An aspartate sat at the rim of a mostly greasy patch, and that contrast defined the site. The target was a rhodanese domain-containing protein from Floricoccus, perhaps one domain of it. The binder was a nanobody, and its residues, like the target's, are counted straight along the chain shown.

Target sequence: MIEQISTTDLENLINKDKDDSLIIVDVREPYEYEEGHIADSVNIPLNQLPLALESFEEDQNYYIICHLGQRSMHACNYLAANDIKTTNVIGGMEAWTGDIEIGNEY

Starting nanobody: EVQLVESGGGLVQAGGSLGLSCSASGLAFRMATMGWYRQAPGKQREFVARISSRGSTDYADTVKGRFTISRDNAKNTVYLQMNSLKPEDTAVYYCSSLSFPRGEYWGQGTLVTVSS

The two are predicted to dock like this:
């Protein structure tokens, strides 16, 4: 069962995250990420997740976001099949109302 | 392009301390396992320390209790604090990364010389 979180609740978690411990993975394409993304999120396009699998740690929970929540749910299912803990962000960047960054820096 | 740039090397007397840093770019630093290796003249490169994306650390037995690895995700930088230095610590120190994009990446190295 994939855990899910609203964009509002994710924003609240980020605002309370004094240790900078949250890891947000944006599985959209690079051009989508460059146009605007959650600050400090990591861009790993959905079709490249198998190549990035070794970068995921089993004792870490990852928040997975895409444009609308569909690609990120697929990513969550893939990662869970590889014993990676994930939380899907419902509504994706379309529903995001918090701060954004522009550009392709990780 | 992935770049790892070490700094902070130099000459220090035995018993002294030195801090190294490594600035990273072009990689998913927040998900990276970062590390330090060293190579003394005429020896093979050896593991010194590593730090996971969550901050879990691992050290070579020869440096435990003397060296501390840390990271600053906001600055994309990993550090190695070296205390109680010995002449045997003299080496070129290399920053390393295992991260997305997939690959093992290395810096150019920084020389640490510990005089007796």
């Amino acid at each position: 069962m994939i855990e899910q979180i609203s964009t509002t609740d994710l924003e609240n978690l980020i605002n309370k995250d004094k240790d900078d411990s949250l890891i947000i993975v944006d599985v959209r394409e690079p051009y989508e990420y460059e146009e605007g993304h959650i600050a400090d999120s990591v861009n790993i396009p959905l079709n490249q997740l198998p190549l990035a699998l070794e970068s995921f740690e089993e004792d870490q929970n990852y928040y997975i976001i895409c444009h609308l929540g569909q690609r990120s749910m697929h990513a969550c299912n893939y990662l869970a099949a590889n014993d990676i803990k994930t939380t899907n962000v419902i509504g994706g960047m379309e529903a995001w109302t918090g701060d954004i960054e522009i550009g392709n820096e990780y | 392009e992935v770049q790892l740039v070490e700094s902070g090397g130099g000459l220090v007397q035995a018993g002294g301390s030195l801090g190294l840093s490594c600035s990273a770019s072009g990689l998913a630093f927040r998900m990276a396992t970062m590390g330090w290796y060293r190579q003394a003249p005429g020896k093979q490169r050896e593991f010194v320390a590593r730090i996971s994306s969550r901050g879990s650390t691992d050290y070579a037995d020869t440096v435990k209790g003397r060296f501390t690895i840390s990271r600053d995700n906001a600055k994309n930088t990993v550090y190695l604090q070296m205390n109680s230095l010995k002449p045997e610590d003299t080496a070129v120190y290399y920053c390393s990364s295992l991260s997305f994009p997939r690959g093992e990446y290395w810096g150019q190295g920084t020389l640490v010389t510990v005089s007796s």

That aspartate was the target's D20. Around it lay the target's I23, V42, I44, F56 and Y62, with E54 and E57 adding negative charge nearby. In the starting design, binder R30 formed a salt bridge with D20, M31 lay across the greasy residues, and F100 packed on I44, Q48 and A52. Everything here, structures and binding outcomes alike, was computed; nothing was measured in a laboratory. Each mutant was compared with the best design so far, which I'll call the baseline.

## R54S

The first change was in CDR2 of the binder, at R54. That arginine made only slight contact with the target's E57 and Q60. What would a serine do there?

The mutant came out ahead in the prediction and became the new baseline. S54 hydrogen-bonded to target E57 through both its backbone and its side chain, and packed against Q60. Neighboring S52 also gained a hydrogen bond to E57. A likely reason is that a small polar side chain could sit close to E57, where the long arginine had found little to hold.

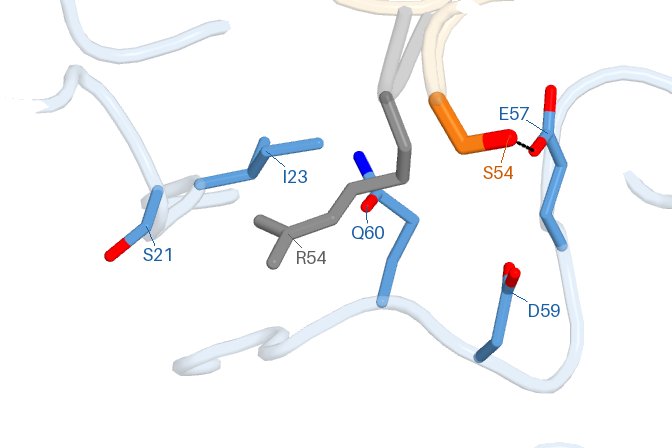
R54S, with the old side chain in gray, the new one in orange and the target's residues, including E57 and Q60, in blue. Dashes in these pictures mark polar contacts in a single prediction; the text goes by what most predictions agree on, which may be fewer bonds.

## P101A

Next came CDR3, at P101, which packed on the target's Y106. The change was to alanine.

The calculation strongly disfavored this mutant, so the baseline stood. No reliable bound pose emerged, which leaves no new contacts to read. Alanine is smaller than proline, and probably offered Y106 too little surface.

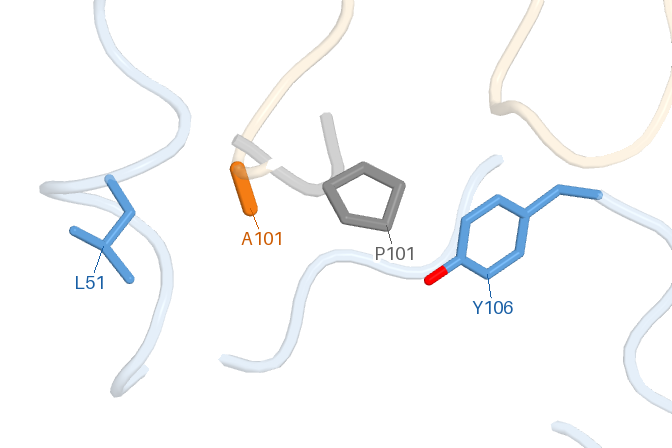
P101A, drawn with target residues L51 and Y106.

## R30E

Binder R30, in CDR1, held target D20 by a salt bridge, hydrogen-bonded to that residue's backbone, and packed on I23. The change put a glutamate there.

This mutant ranked far lower, and the baseline was kept. The model could not settle on a bound arrangement. The reversed charge is the probable culprit: a negative side chain facing D20 should be repelled, not held.

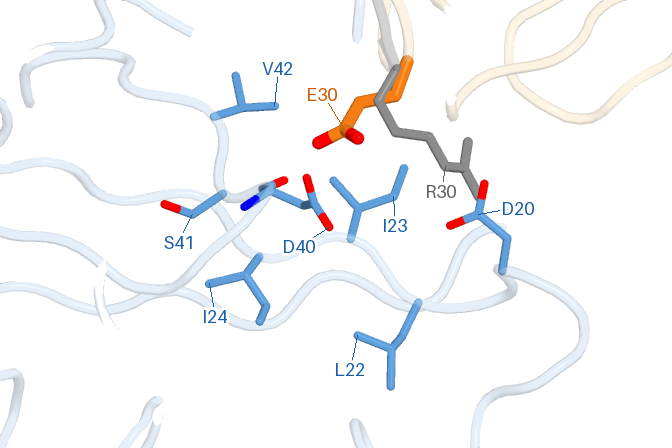
R30E, laid onto the earlier design's pose, with target residues D20, L22, I23 and V42 among those drawn.

## M31I and S54R

Two changes came together here. M31, in CDR1, packed on six target residues: I23, V42, I44, S55, F56 and Y62. S54, in CDR2, hydrogen-bonded to E57 and packed on Q60. They became isoleucine and arginine.

Predicted binding was much weaker, and the baseline did not move. Again there was no dependable pose. S54R on its own would simply have restored the starting design, which trailed by a smaller margin, so M31I probably added to the loss. Isoleucine is shorter than methionine and may not have reached as much of the greasy patch.

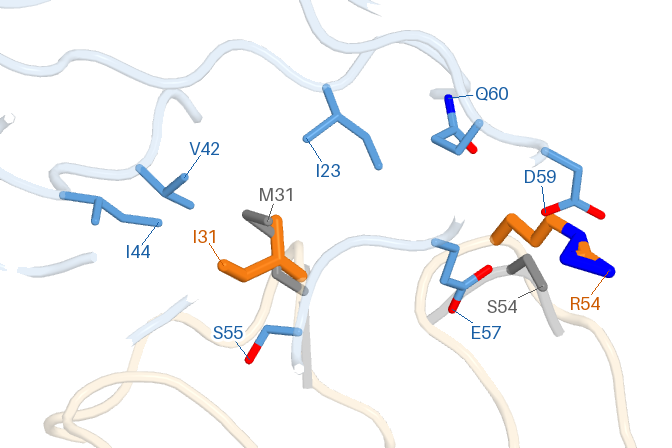
M31I and S54R, with target residues I23, V42, I44, E57 and Q60 among those drawn.

## L27Y and R30Y

Both changes fell in CDR1. L27 only grazed the target's Y106, while R30 still held D20 and packed on I23. Each became a tyrosine.

The mutant is expected to be a much weaker binder, so the baseline carried on. No trustworthy pose came back. Tyrosine has no positive charge with which to answer D20, which may explain much of the loss, though the part played by L27Y can't be separated out.

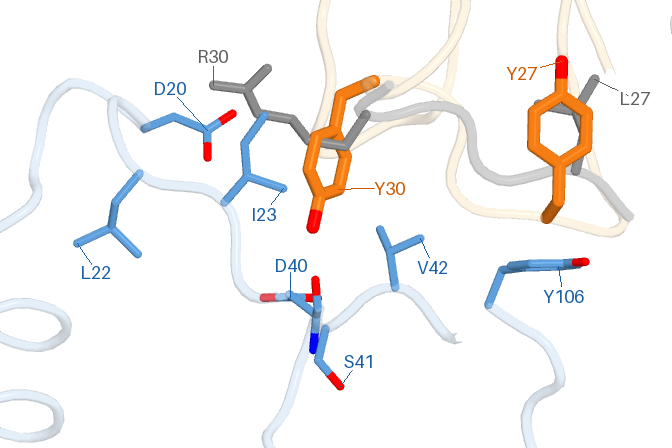
L27Y and R30Y, laid onto the earlier design's pose, with target residues D20, I23 and Y106 among those drawn.

## S99G

In CDR3, S99 made only a faint contact with the target's S55. The change removed its side chain, leaving glycine.

The calculation favored the mutant, and it became the baseline. Yet G99 touched S55 as faintly as before. The one new contact was elsewhere, with binder M31 packing on target V25. The contacts don't really explain this gain.

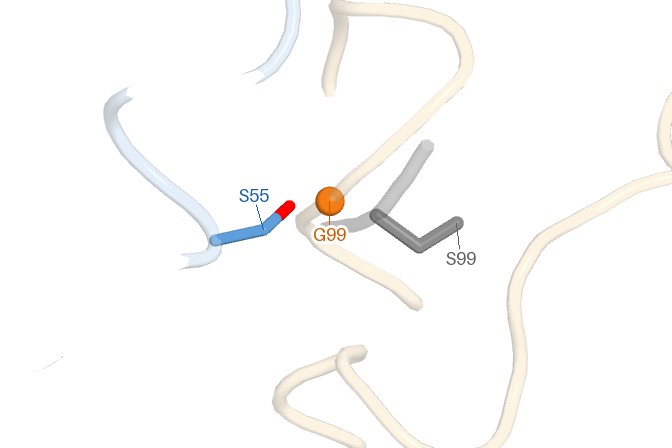
S99G, drawn with target residue S55.

## A28L

A28, in CDR1, packed on the target's Y106. The change to leucine offered a larger greasy side chain.

The mutant came out behind in the prediction, and the baseline stayed. L28 did touch more of the target, packing on V42 and I44 as well as Y106. But M31 lost its packing on V25 and V42, and S54 came away from Q60. Perhaps the bulkier leucine took space that M31 had been using.

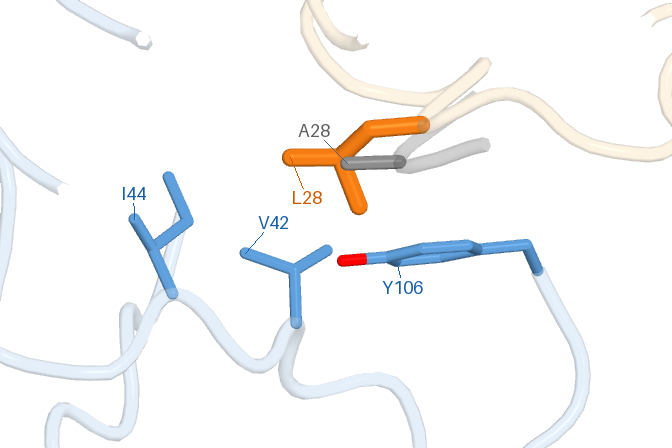
A28L, drawn with target residues V42, I44 and Y106.

## S52Y

Back in CDR2, S52 hydrogen-bonded to the target's E57. The change was to tyrosine, much larger but still able to hydrogen-bond.

This mutant ranked lower, leaving the baseline as it was. Y52 kept only a light touch on E57, without the hydrogen bond, and S54 lost its packing on Q60. The likely problem was size, in a spot where a small polar residue had already fitted.

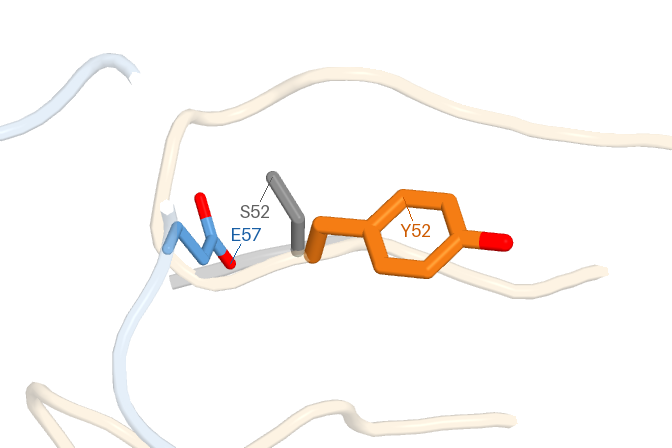
S52Y, drawn with target residue E57.

## G99R and R102I

This mutant carried two CDR3 changes. G99 lightly touched the target's S55, and R102 packed on L51. They became arginine and isoleucine.

Binding was predicted to be far weaker, and the baseline held. R99 touched S55 no more than glycine had, and I102 had no steady contact with the target. Binder R30 picked up a salt bridge with target D40 but lost its packing on I23, while F100 lost Q48. Those shifts fit a disturbed interface, but they don't show which change did the harm.

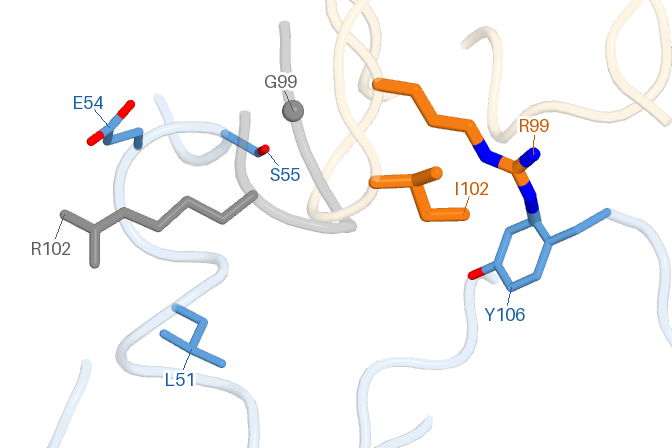
G99R and R102I, drawn with target residues L51, E54, S55 and Y106.

## S53H and L98R

Another pair followed. S53, in CDR2, hydrogen-bonded to target E57 through both backbone and side chain. L98, in CDR3, hardly met E54. The changes were to histidine and arginine.

The mutant is expected to be a stronger binder, and it became the baseline. H53 hydrogen-bonded to E57, to Y62 and to the backbone of S55, and packed on E57 and Y62. R98 formed a salt bridge with E54. Opposite charges make that last contact easy to understand, but the pair was never split, so neither change can claim the gain.

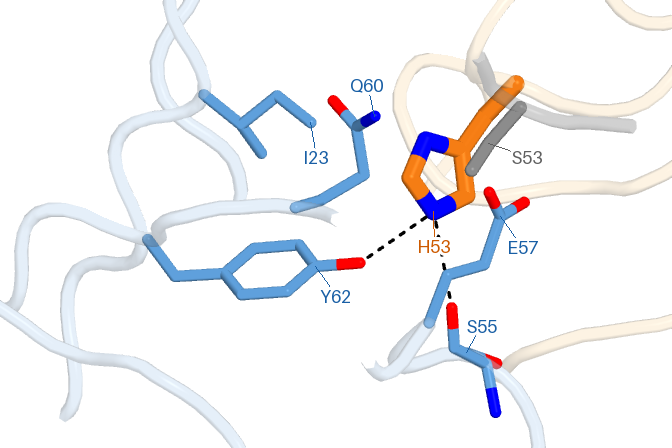
S53H, from the mutant that also carried L98R, with target residues S55, E57 and Y62 among those drawn.

## A28M and P101F

By now A28 packed on the target's V42, and P101 still lay against Y106. The changes were to methionine and phenylalanine, both larger.

The calculation put this mutant far behind, so the baseline remained. No pose could be relied on. Added bulk at one site or both may have been too much, but the pair doesn't say which.

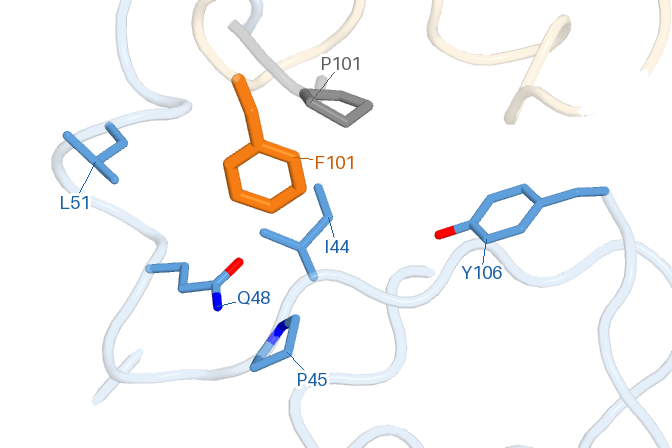
P101F, from the mutant that also carried A28M, with target residues I44, Q48 and Y106 among those drawn.

## F100N

F100, in CDR3, packed on five target residues: I44, P45, Q48, A52 and Y106. The change was to asparagine, smaller and polar.

Predicted binding dropped sharply, and the baseline was unchanged. N100 made a hydrogen bond to Y106, but all the packing was gone. One polar contact probably could not repay the loss of a large aromatic side chain on a greasy surface.

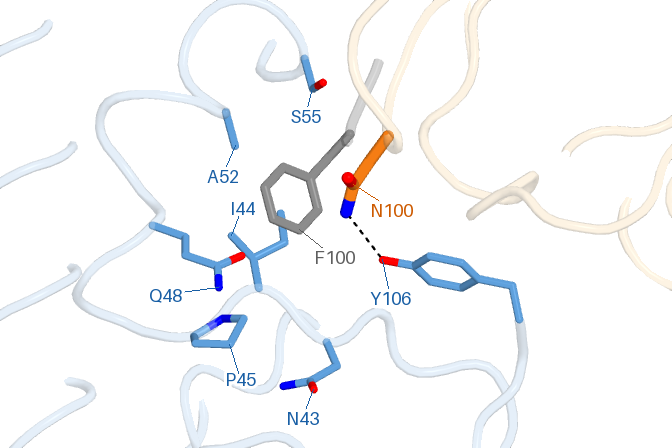
F100N, with target residues I44, P45, Q48, A52 and Y106 among those drawn.

## P101W

P101 packed on the target's Y106. This time the change was to tryptophan, the largest side chain of all.

The mutant ranked far lower, and the baseline stood. W101 packed on I44 and Q48 but no longer on Y106. F100 gained V42 and S55, while R30 lost I23 and V42, and M31 lost Y62. So large a side chain probably pushed its neighbors out of their places.

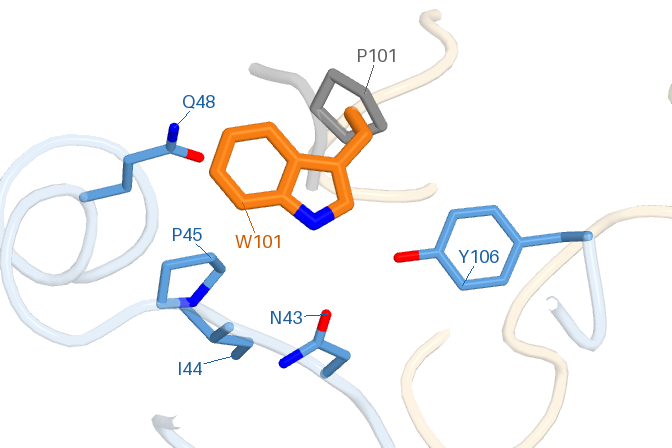
P101W, with target residues I44, Q48 and Y106 among those drawn.

## R30K and M31L

Two neighbors in CDR1 changed together. R30 held D20 by a salt bridge, hydrogen-bonded to the backbones of D20 and L22, and packed on I23 and V42. M31 still covered its six target residues. They became lysine and leucine.

The mutant was disfavored by the calculation, though not by a large margin, and the baseline was retained. K30 kept the salt bridge and the hydrogen bond to L22's backbone, but lost the one to D20's backbone and the packing on V42. L31 kept I23, V42 and Y62, and lost I44, S55 and F56. Keeping the positive charge may have limited the damage, but the two effects can't be told apart.

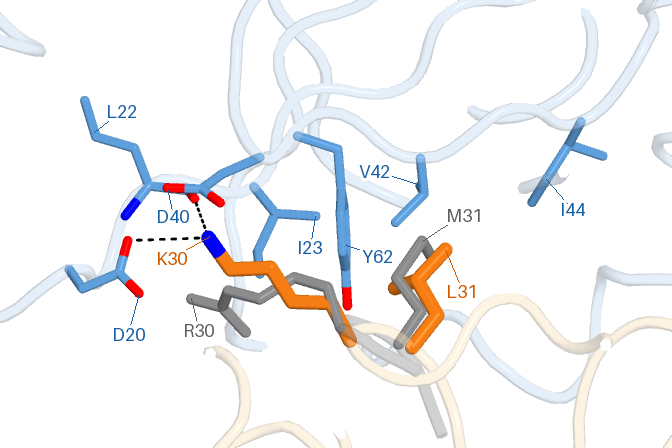
R30K and M31L, with target residues D20, L22, I23, V42 and Y62 among those drawn.

## F100V

F100 still packed on I44, P45, Q48, A52 and Y106 of the target. The change was to valine, greasy but much smaller.

The prediction placed this mutant far behind, and the baseline didn't change. V100 kept I44 and Y106 only. H53 also lost its hydrogen bond to the backbone of S55. Being greasy was apparently not enough; valine was probably too small to cover the same surface.

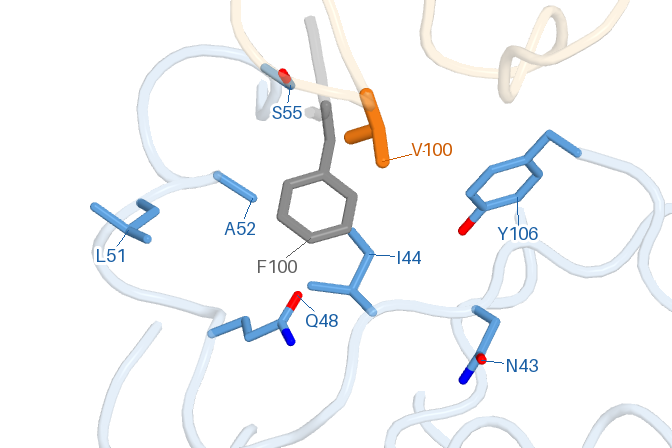
F100V, with target residues I44, Q48, A52 and Y106 among those drawn.

## L27F and F100L

L27 brushed the target's Y106, and F100 kept its five packing partners. The changes were to phenylalanine and leucine.

This mutant is expected to be a far weaker binder, and the baseline stayed put. F27 touched Y106 no better than before. L100 packed on I44, A52 and S55, but lost P45, Q48 and Y106. R102 gained a salt bridge with E54, evidently too little to compensate. Leucine lacks the broad aromatic ring, a plausible cause, though L27F came along with it.

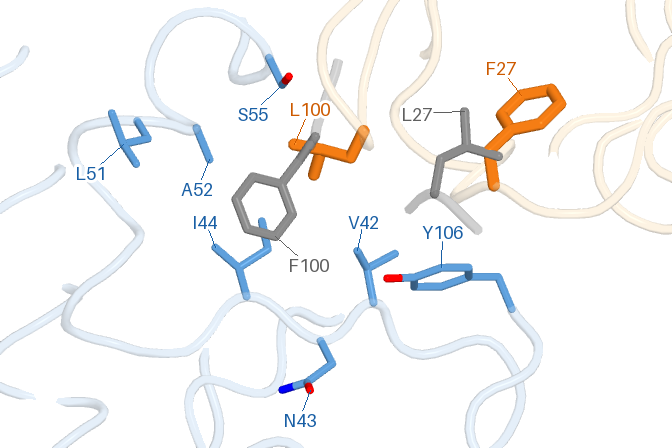
L27F and F100L, with target residues I44, A52, S55 and Y106 among those drawn.

## R102L

R102, in CDR3, had only a marginal contact with the target's L51. The change was to leucine.

Predicted binding was essentially level, and the baseline was kept. L102 did pack on L51, greasy against greasy. R30 gained a salt bridge with D17 but lost its packing on I23 and V42, and H53 lost its bond to the backbone of S55. Those gains and losses may simply have balanced.

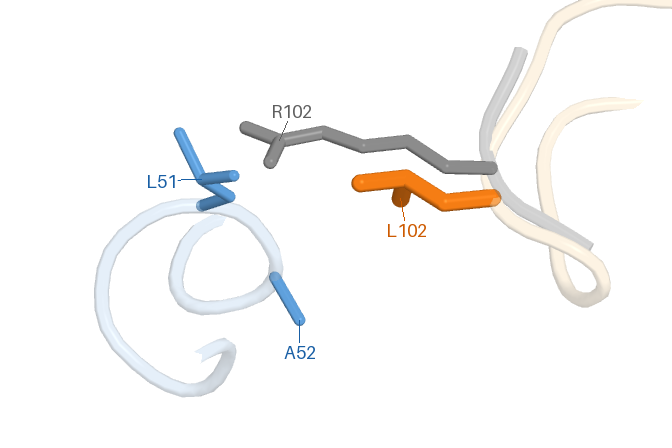
R102L, with the old binder laid onto the new pose and target residues L51 and A52 drawn.

## The overall best

The best design was therefore the mutant carrying R54S, S99G, S53H and L98R. It is predicted to bind far more strongly than the starting nanobody, in a confidently modelled pose.

Final nanobody: EVQLVESGGGLVQAGGSLGLSCSASGLAFRMATMGWYRQAPGKQREFVARISHSGSTDYADTVKGRFTISRDNAKNTVYLQMNSLKPEDTAVYYCSSRGFPRGEYWGQGTLVTVSS

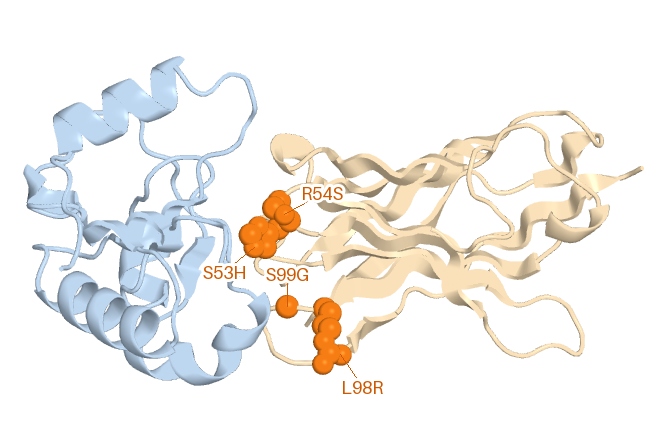
The whole final complex, with the target in pale blue, the binder in pale orange, and the side chains that differ from the start as orange spheres.

## What this target wants

The predictions favor a large aromatic side chain at binder position 100, over the target's I44, P45, Q48, A52 and Y106. Asparagine and valine each fell far short alone, and leucine did so alongside L27F. Next to it, proline at 101 suits Y106: alanine and tryptophan both failed badly, and phenylalanine did too, paired with A28M.

Position 30 wants a positive charge for D20, preferably arginine. Glutamate was much worse alone, as was tyrosine in a pair; lysine, also in a pair, lost less. Position 31 favors methionine's long, greasy reach, though isoleucine and leucine were tried only with other changes.

Near E57, the predictions favor small polar serines at 52 and 54. Histidine at 53 and arginine at 98, which meets E54, look promising as a pair, with their separate shares unknown. Small residues also did best at 28 and 99, although the gain from glycine at 99 remains unexplained. Position 102 accepted arginine or leucine equally.

What to avoid, then, is negative charge facing D20, shrinking or polar replacements at 100, and extra bulk at 28, 52 or 101.